User: How can an antibody grip a surface where oily and aromatic side chains sit among charged ones? The target is the DIX domain of human segment polarity protein dishevelled homolog DVL-1.

Target: MAETKIIYHMDEEETPYLVKLPVAPERVTLADFKNVLSNRPVHAYKFFFKSMDQDFGVVKEEIFDDNAKLPCFNGRVVSWLVLAE

Starting Fv: VH: QVQLVQSGAEVKKPGASVKVSCKASGYTDDDGASHWVRQAPGQGLEWMGYILLGNGETKYHQNFKDRVTMTRDTSISTAYMELSRLRSDDTAVYYCARIAEDSYESVTFEYWGQGTTVTVSS VL: DIVMSQSPSSLSASVGDRVTITCKSSQSVYDSFFGKNLLAWYQQKPGKSPKLLIYWASTRASGVPDRFSGSGSGTDFTLTISSLQPEDFATYYCQQDYGRLTFGQGTKLEIK

Folding the sequences together gives this model.
Amino acid sequence: MAETKIIYHMDEEETPYLVKLPVAPERVTLADFKNVLSNRPVHAYKFFFKSMDQDFGVVKEEIFDDNAKLPCFNGRVVSWLVLAE
Amino acid sequence: QVQLVQSGAEVKKPGASVKVSCKASGYTDDDGASHWVRQAPGQGLEWMGYILLGNGETKYHQNFKDRVTMTRDTSISTAYMELSRLRSDDTAVYYCARIAEDSYESVTFEYWGQGTTVTVSS
Amino acid sequence: DIVMSQSPSSLSASVGDRVTITCKSSQSVYDSFFGKNLLAWYQQKPGKSPKLLIYWASTRASGVPDRFSGSGSGTDFTLTISSLQPEDFATYYCQQDYGRLTFGQGTKLEIK
């Protein structure tokens, strides 16, 4: 059974959240992630994702396209949600 | 009790290839990245790349991209690193290493294999 | 790449001494987005693999004795051993993961 684990940090909260999606890590999109956050005002946030760039090392990537594939770090999606102005 | 056990020492001639194995045990989830780091005699540590054990995707440091191939066999929980076209300056101890399962904000290696000495001499 | 410079290159100390080892990066490794200094310390004994001591500049890894502590921020970092023990004879490396992974050149600690 394919599954993606997403670890995400909200705003200034110290403790991250974990959610699990029934989607393979190589196929999971921003829309999939937003769907599991349906009780939050997701349109108010910018979404950043941890990835490993082969040239620059560990980077944080903003993704705003709902169809964009999410980068994985160590087999999990690691995200930070930052309030947009 | 997470454990990484590597294959034994190798002696090679310039131009040959070497394939090092790293067998993992004791993980709750075996879908993370297996990293490879080498250490030349009397030198520091040099990151080579990783393979994601869940799906086989790889990322290689640019210095090794043309010569390194990382693979895995999920049926025996084993990752492999193969380095081709060996040179004398590839003489080093090669380690497999992994990040702690609950530490995904940084690339720091909680778990290390015992190391595999590869000696390249003419 | 971010260059990690350690000092001293080696030192000798007695059991019970307080020892400090420094690591300086060529640019800041503080990630203001995550609020962390992306700096780790490893211990390596002769013939053995490295062992993680400290990550995020000051957080001890599991099973690491309380005598090991890390401090600093930005570009200047310190590993402190508050009461040196015989088993602490080793080489110590700092490592950053703010950019492409790099390690310091090491500090060899010899016990008198």

Reply: It has to cover nonpolar groups without leaving buried charges unpaired. All structures and outcomes here come from computation, and none from experiment. The starting Fv, our first incumbent, has no reliably predicted placement on the target. Numbering is sequential along each chain, and binder residues are marked VH or VL.

User: Does VH A33->L + VL D31->S outperform the incumbent at binding?

Reply: No, they are predicted to perform equally poorly, so the incumbent stays. Neither design docks convincingly, which leaves no contacts by which to judge the larger CDR-H1 side chain or the loss of the CDR-L1 acid.

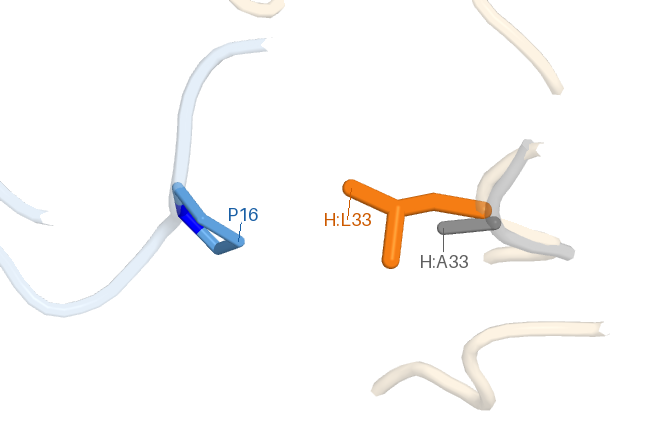
VH A33->L near target P16, with the old binder overlaid on the new pose, the old side chain gray, the new orange and target residues blue. Each close-up shows one of several predicted models, with close polar atoms joined by dashes; some don't hold up in repeat predictions, and the text doesn't count them.

User: Where does VH S103->D + VH E105->Y + VL F34->E stand relative to the incumbent?

Reply: Far ahead in predicted binding, and it becomes the incumbent. A defined interface appears. In CDR-H3, VH Y105 lies against target H9, V78 and W80, hydrogen-bonds to H9, and bonds through its backbone to target K50. In CDR-L1, VL E34 forms salt bridges with target K50 and K60 and rests against K60 and W80. VH D103 only grazes target N74.

Placing a ring on the nonpolar patch and an acid beside the lysines plausibly matches the chemistry of these strands, though the mutations arrive together and share the credit.

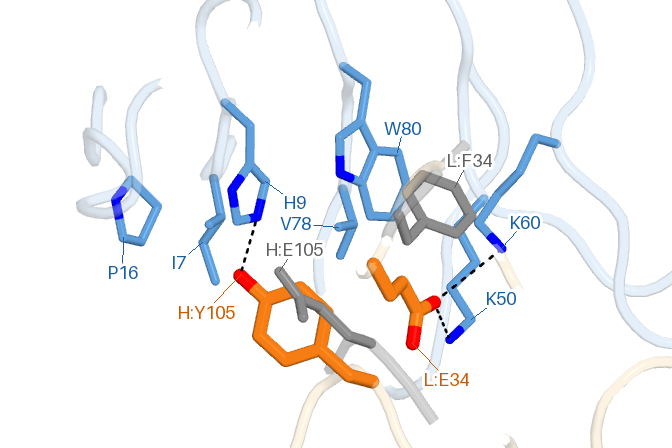
VH E105->Y and VL F34->E with target H9, K50, K60, V78 and W80.

User: Any binding penalty or bonus from VH L53->F + VH I99->T + VL D97->M?

Reply: A predicted penalty, so the candidate is dropped. VH T99 keeps isoleucine's contact with target N74 and adds a hydrogen bond. VH position 53 still has no lasting contact, and VL position 97 still just brushes target V58. Despite some new contacts elsewhere, VH Y105 loses its packing against target W80, and VL E34 against target K60, which may outweigh the gains.

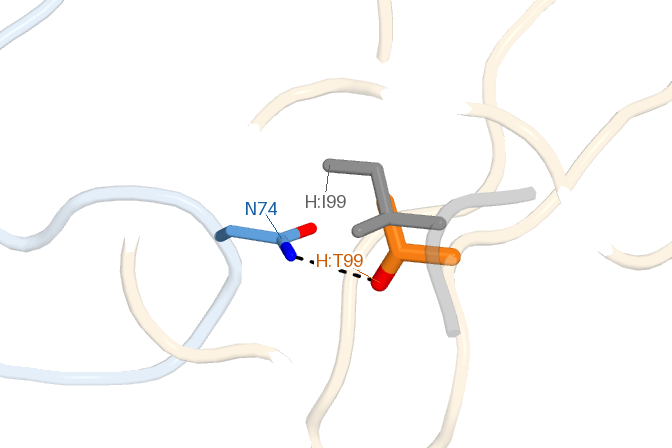
VH I99->T with target N74.

User: Does VH D31->Q + VH Y104->V + VH Y105->V outperform the incumbent?

Reply: No, it is predicted to underperform and is set aside. VH Y104 lies against target I7 and R76 and hydrogen-bonds to R76; valine touches target I7 and V78 but gives up R76. VH V105 retains only the backbone bond to target K50, and VH position 31 remains peripheral. Valine probably lacks both the reach and the hydroxyl that suit these sites.

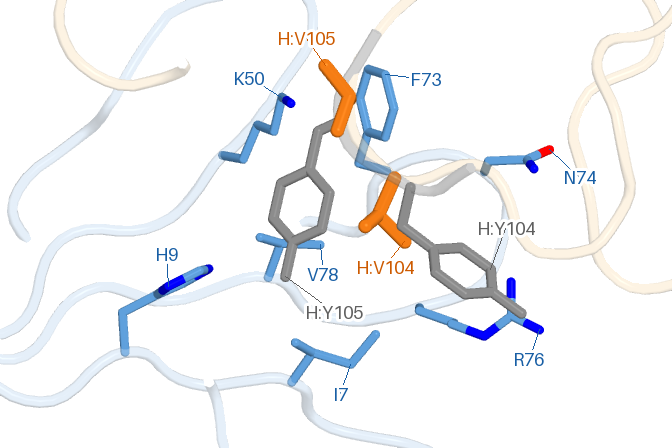
VH Y104->V and VH Y105->V with target I7, H9, K50, R76 and V78.

User: Where does VH A100->Q + VH Y104->E + VL G99->L + VL R100->V stand?

Reply: Far behind in the predictions, with no dependable placement, so the incumbent holds. The candidate removes the VH Y104 ring from target I7 and R76, along with VL R100, which hydrogen-bonds to the backbone of target D55 and F56. It also enlarges two small residues that make little contact. Any of these could contribute.

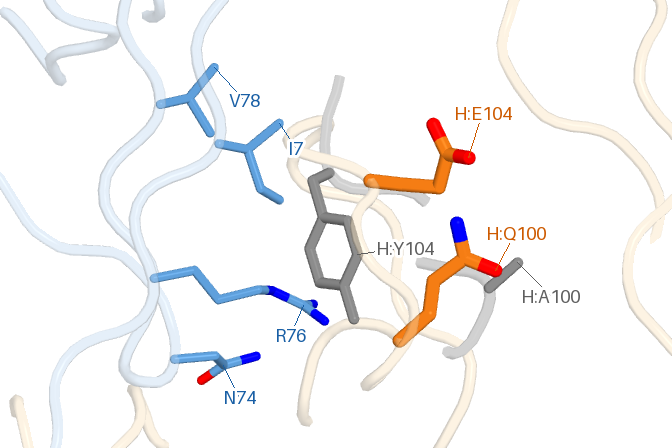
VH Y104->E and VH A100->Q with target I7, N74, R76 and V78.

User: Any penalty or bonus from VH S106->W + VL D31->N + VL E34->W + VL Y98->M?

Reply: A large computed penalty, and nothing is kept. The Fv no longer docks convincingly. In the incumbent, VL D31 pairs with target K60 and VL E34 with both target K50 and K60, so neutralizing the two acids is a likely cause. VH S106 and VL Y98 only skim the target, but their replacements could matter too.

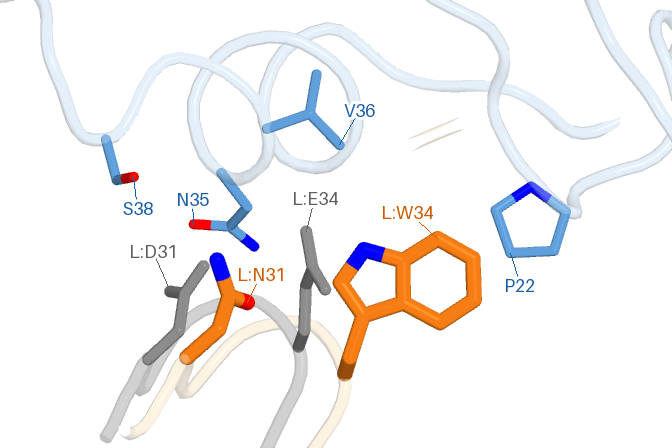
VL E34->W and VL D31->N with target P22, N35, V36 and S38, the old binder overlaid on the new pose.

User: Does VH D30->T + VH N55->D + VH I99->T + VL K36->R outperform the incumbent?

Reply: Yes, it is predicted to bind better and takes over. In CDR-H2, VH D55 forms a salt bridge with target K69, where asparagine has no stable partner. VH T99 trades packing against target N74 for a hydrogen bond, and VH A33 and VH H35 also engage N74, although VL R100 loses its backbone bond to target F56. The other two mutated residues make no lasting contact. Since VH I99->T also appears in a losing candidate, its own value is unresolved.

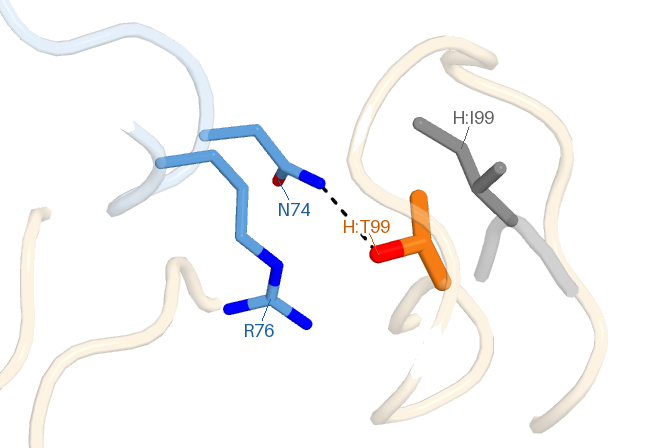
VH I99->T with target N74 and R76.

User: Where does VH L52->N + VL G35->K stand against the incumbent?

Reply: Far ahead in modelled binding, so both mutations carry forward. VH L52 only grazes target C72, N74 and G75, and neither new residue holds a contact, so direct interactions do not explain the gain.

The effect may be indirect. VH K59 settles against target Q54, while the VH D103 backbone and VH Y104 pick up hydrogen bonds to target N74 and R76 respectively. Meanwhile, VH A33 loses its packing against target N74, and VH H35 and VH T99 their hydrogen bonds to it.

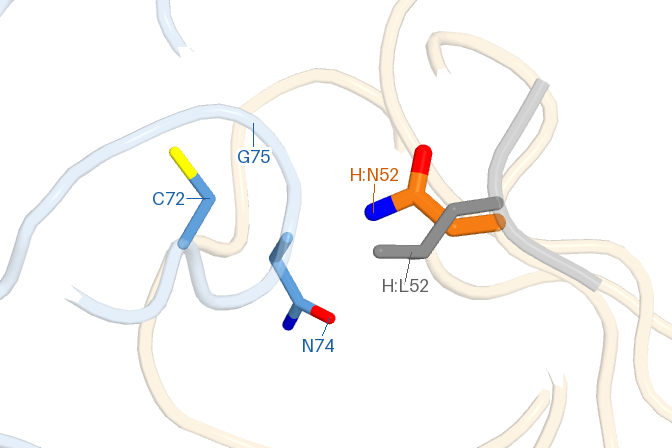
VH L52->N with target C72, N74 and G75.

User: Any penalty or bonus from VH Y104->E + VH Y105->E + VL E34->F + VL G99->Y?

Reply: A large predicted penalty, leaving the incumbent in place. No reliable binding mode remains. Both tyrosines give way to acids beside nonpolar target residues, and the acid bridging target K50 and K60 disappears, a plausible double mismatch. Tyrosine might also crowd VL position 99, where glycine bonds backbone to backbone with target V58.

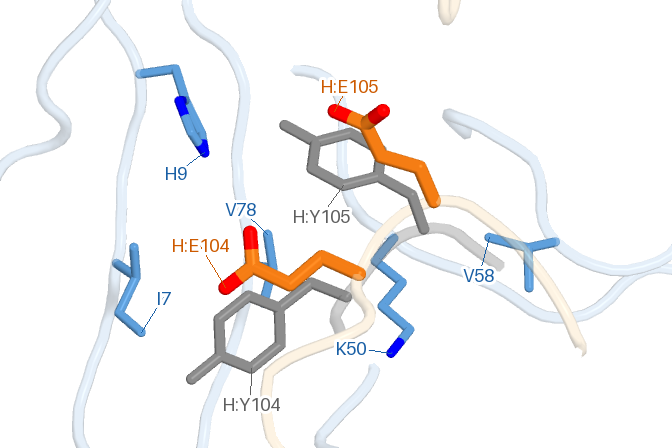
VH Y104->E and VH Y105->E with target I7, H9, K50, V58 and V78, the old binder overlaid on the new pose.

User: Does VH D55->N + VL E34->M outperform the incumbent?

Reply: No, it is expected to bind less well and is discarded. VL M34 still lies against target W80 but cannot form salt bridges with target K50 and K60. VH D55 by now only brushes target E26 and K69, and asparagine loses even that. The missing VL charge is the likelier cause, though it is not isolated.

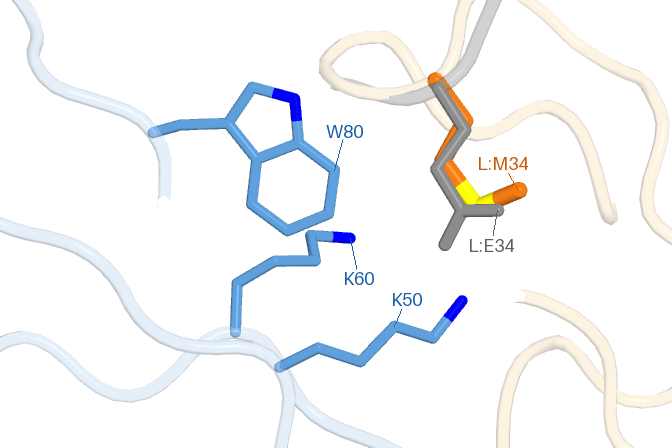
VL E34->M with target K50, K60 and W80.

User: Where does VH Y104->E + VH Y105->D + VH V107->A + VL G99->R stand?

Reply: Behind in predicted binding, so the incumbent remains. VH E104 touches target I7 and P16 but loses R76. VH D105 keeps the backbone bond to target K50 while giving up H9, V78 and W80. VH A107 still meets target F73, and VL R99 still bonds to the target V58 backbone, so the lost rings look most responsible.

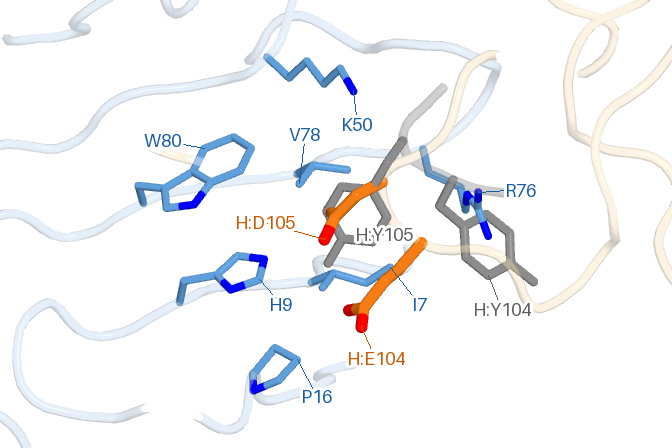
VH Y105->D and VH Y104->E with target I7, H9, P16, K50, R76, V78 and W80.

User: Any penalty or bonus from VL F33->L + VL E34->W?

Reply: A large modelled penalty, and neither is kept. VL F33 nestles against target F48, K60 and W80; leucine loses F48 and a backbone bond to W80. VL W34 touches target H9 instead of pairing with the lysines. The Fv also shifts, losing VH contacts with target M52 and Q54, which suggests that this CDR-L1 pair helps position the whole binder.

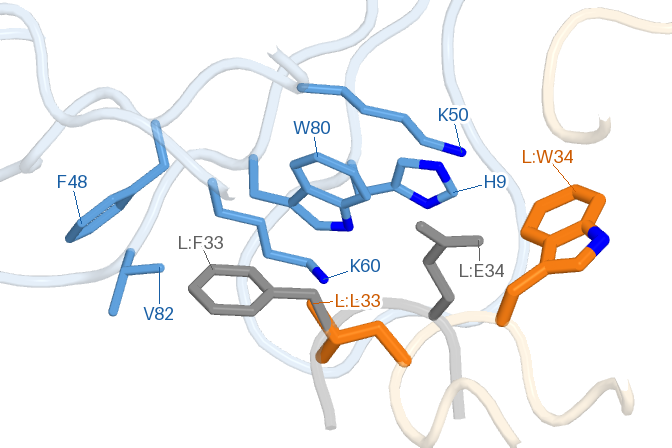
VL F33->L and VL E34->W with target H9, F48, K50, K60, W80 and V82.

User: Does VL K35->Y + VL D97->L outperform the incumbent?

Reply: No, it is predicted to underperform by a wide margin and is dropped. Local contacts explain little: VL position 35 has no stable partner either way, and VL L97 merely adds a glancing touch of target F73 to that of V58. Farther off, VH gains contacts with target K5 and N74 but loses some with M52 and Q54, perhaps through altered loop support.

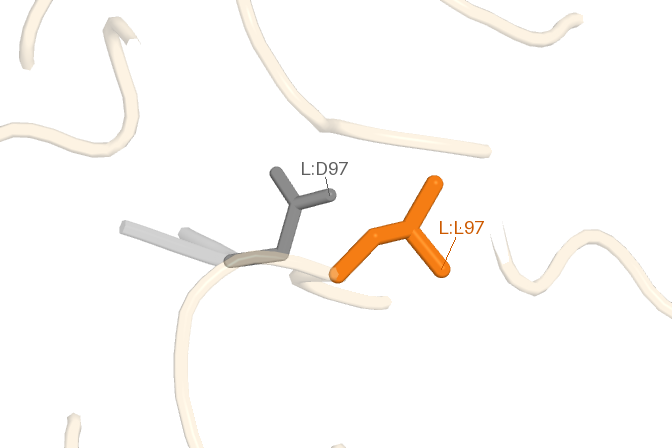
VL D97->L, with no target residue near enough to draw.

User: Where does VL F33->W + VL G99->I + VL R100->N stand?

Reply: Far behind in computed binding, so the incumbent stays. VL W33 keeps phenylalanine's packing and reaches target V82, but loses the backbone bond to W80. In CDR-L3, hydrogen bonds to the backbone of target D55, F56 and V58 give way to packing against G57 and a light touch on M52. The Fv shifts and sheds VH contacts with target M52 and Q54. Extra bulk apparently cannot make up for these losses.

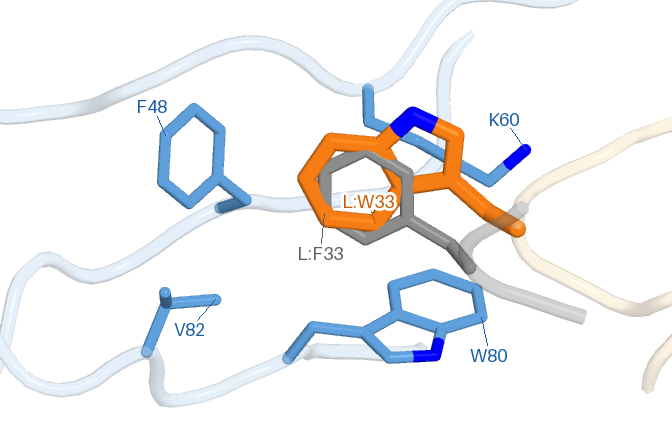
VL F33->W with target F48, K60, W80 and V82.

User: Which design is best overall, and what does this target want?

Reply: The best carries VH D30->T + VH L52->N + VH N55->D + VH I99->T + VH S103->D + VH E105->Y + VL F34->E + VL G35->K + VL K36->R. It has a confidently modelled interface and is predicted to bind far better than the start.

Final Fv: VH: QVQLVQSGAEVKKPGASVKVSCKASGYTDTDGASHWVRQAPGQGLEWMGYINLGDGETKYHQNFKDRVTMTRDTSISTAYMELSRLRSDDTAVYYCARTAEDDYYSVTFEYWGQGTTVTVSS VL: DIVMSQSPSSLSASVGDRVTITCKSSQSVYDSFEKRNLLAWYQQKPGKSPKLLIYWASTRASGVPDRFSGSGSGTDFTLTISSLQPEDFATYYCQQDYGRLTFGQGTKLEIK

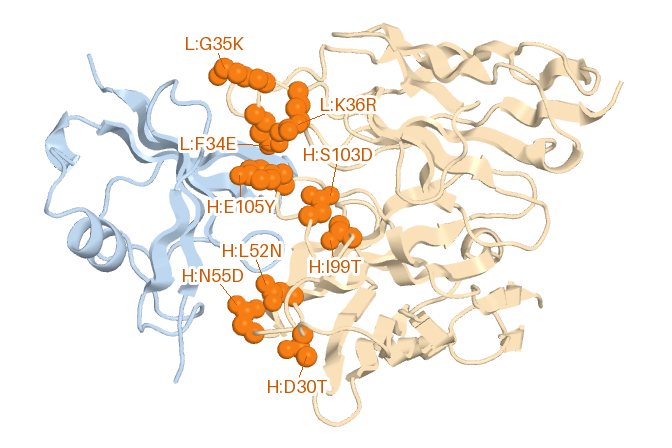
The whole final complex, with the target pale blue, the binder pale orange and side chains that differ from the start as orange spheres.

The predictions favor tyrosines at VH 104 and 105, combining packing with hydrogen bonds across target I7, R76, H9, V78 and W80. They favor acids at VL 31 and 34 facing the target's K50 and K60 pair, beside VL F33 on target F48 and W80. Around this core, VL G99 and VL R100 bond to the target backbone, VH Y50, K59 and Y60 hold target M52 and Q54, and VH D103, S106 and V107 meet target F73 and N74.

They also favor keeping VH N52, VL K35 and VL D97, despite their scant contact. Because every candidate combines mutations, preferences at single positions remain inferences. On that basis, avoid small or acidic replacements for the two tyrosines, neutral residues at VL 34, and bulk at VL 99.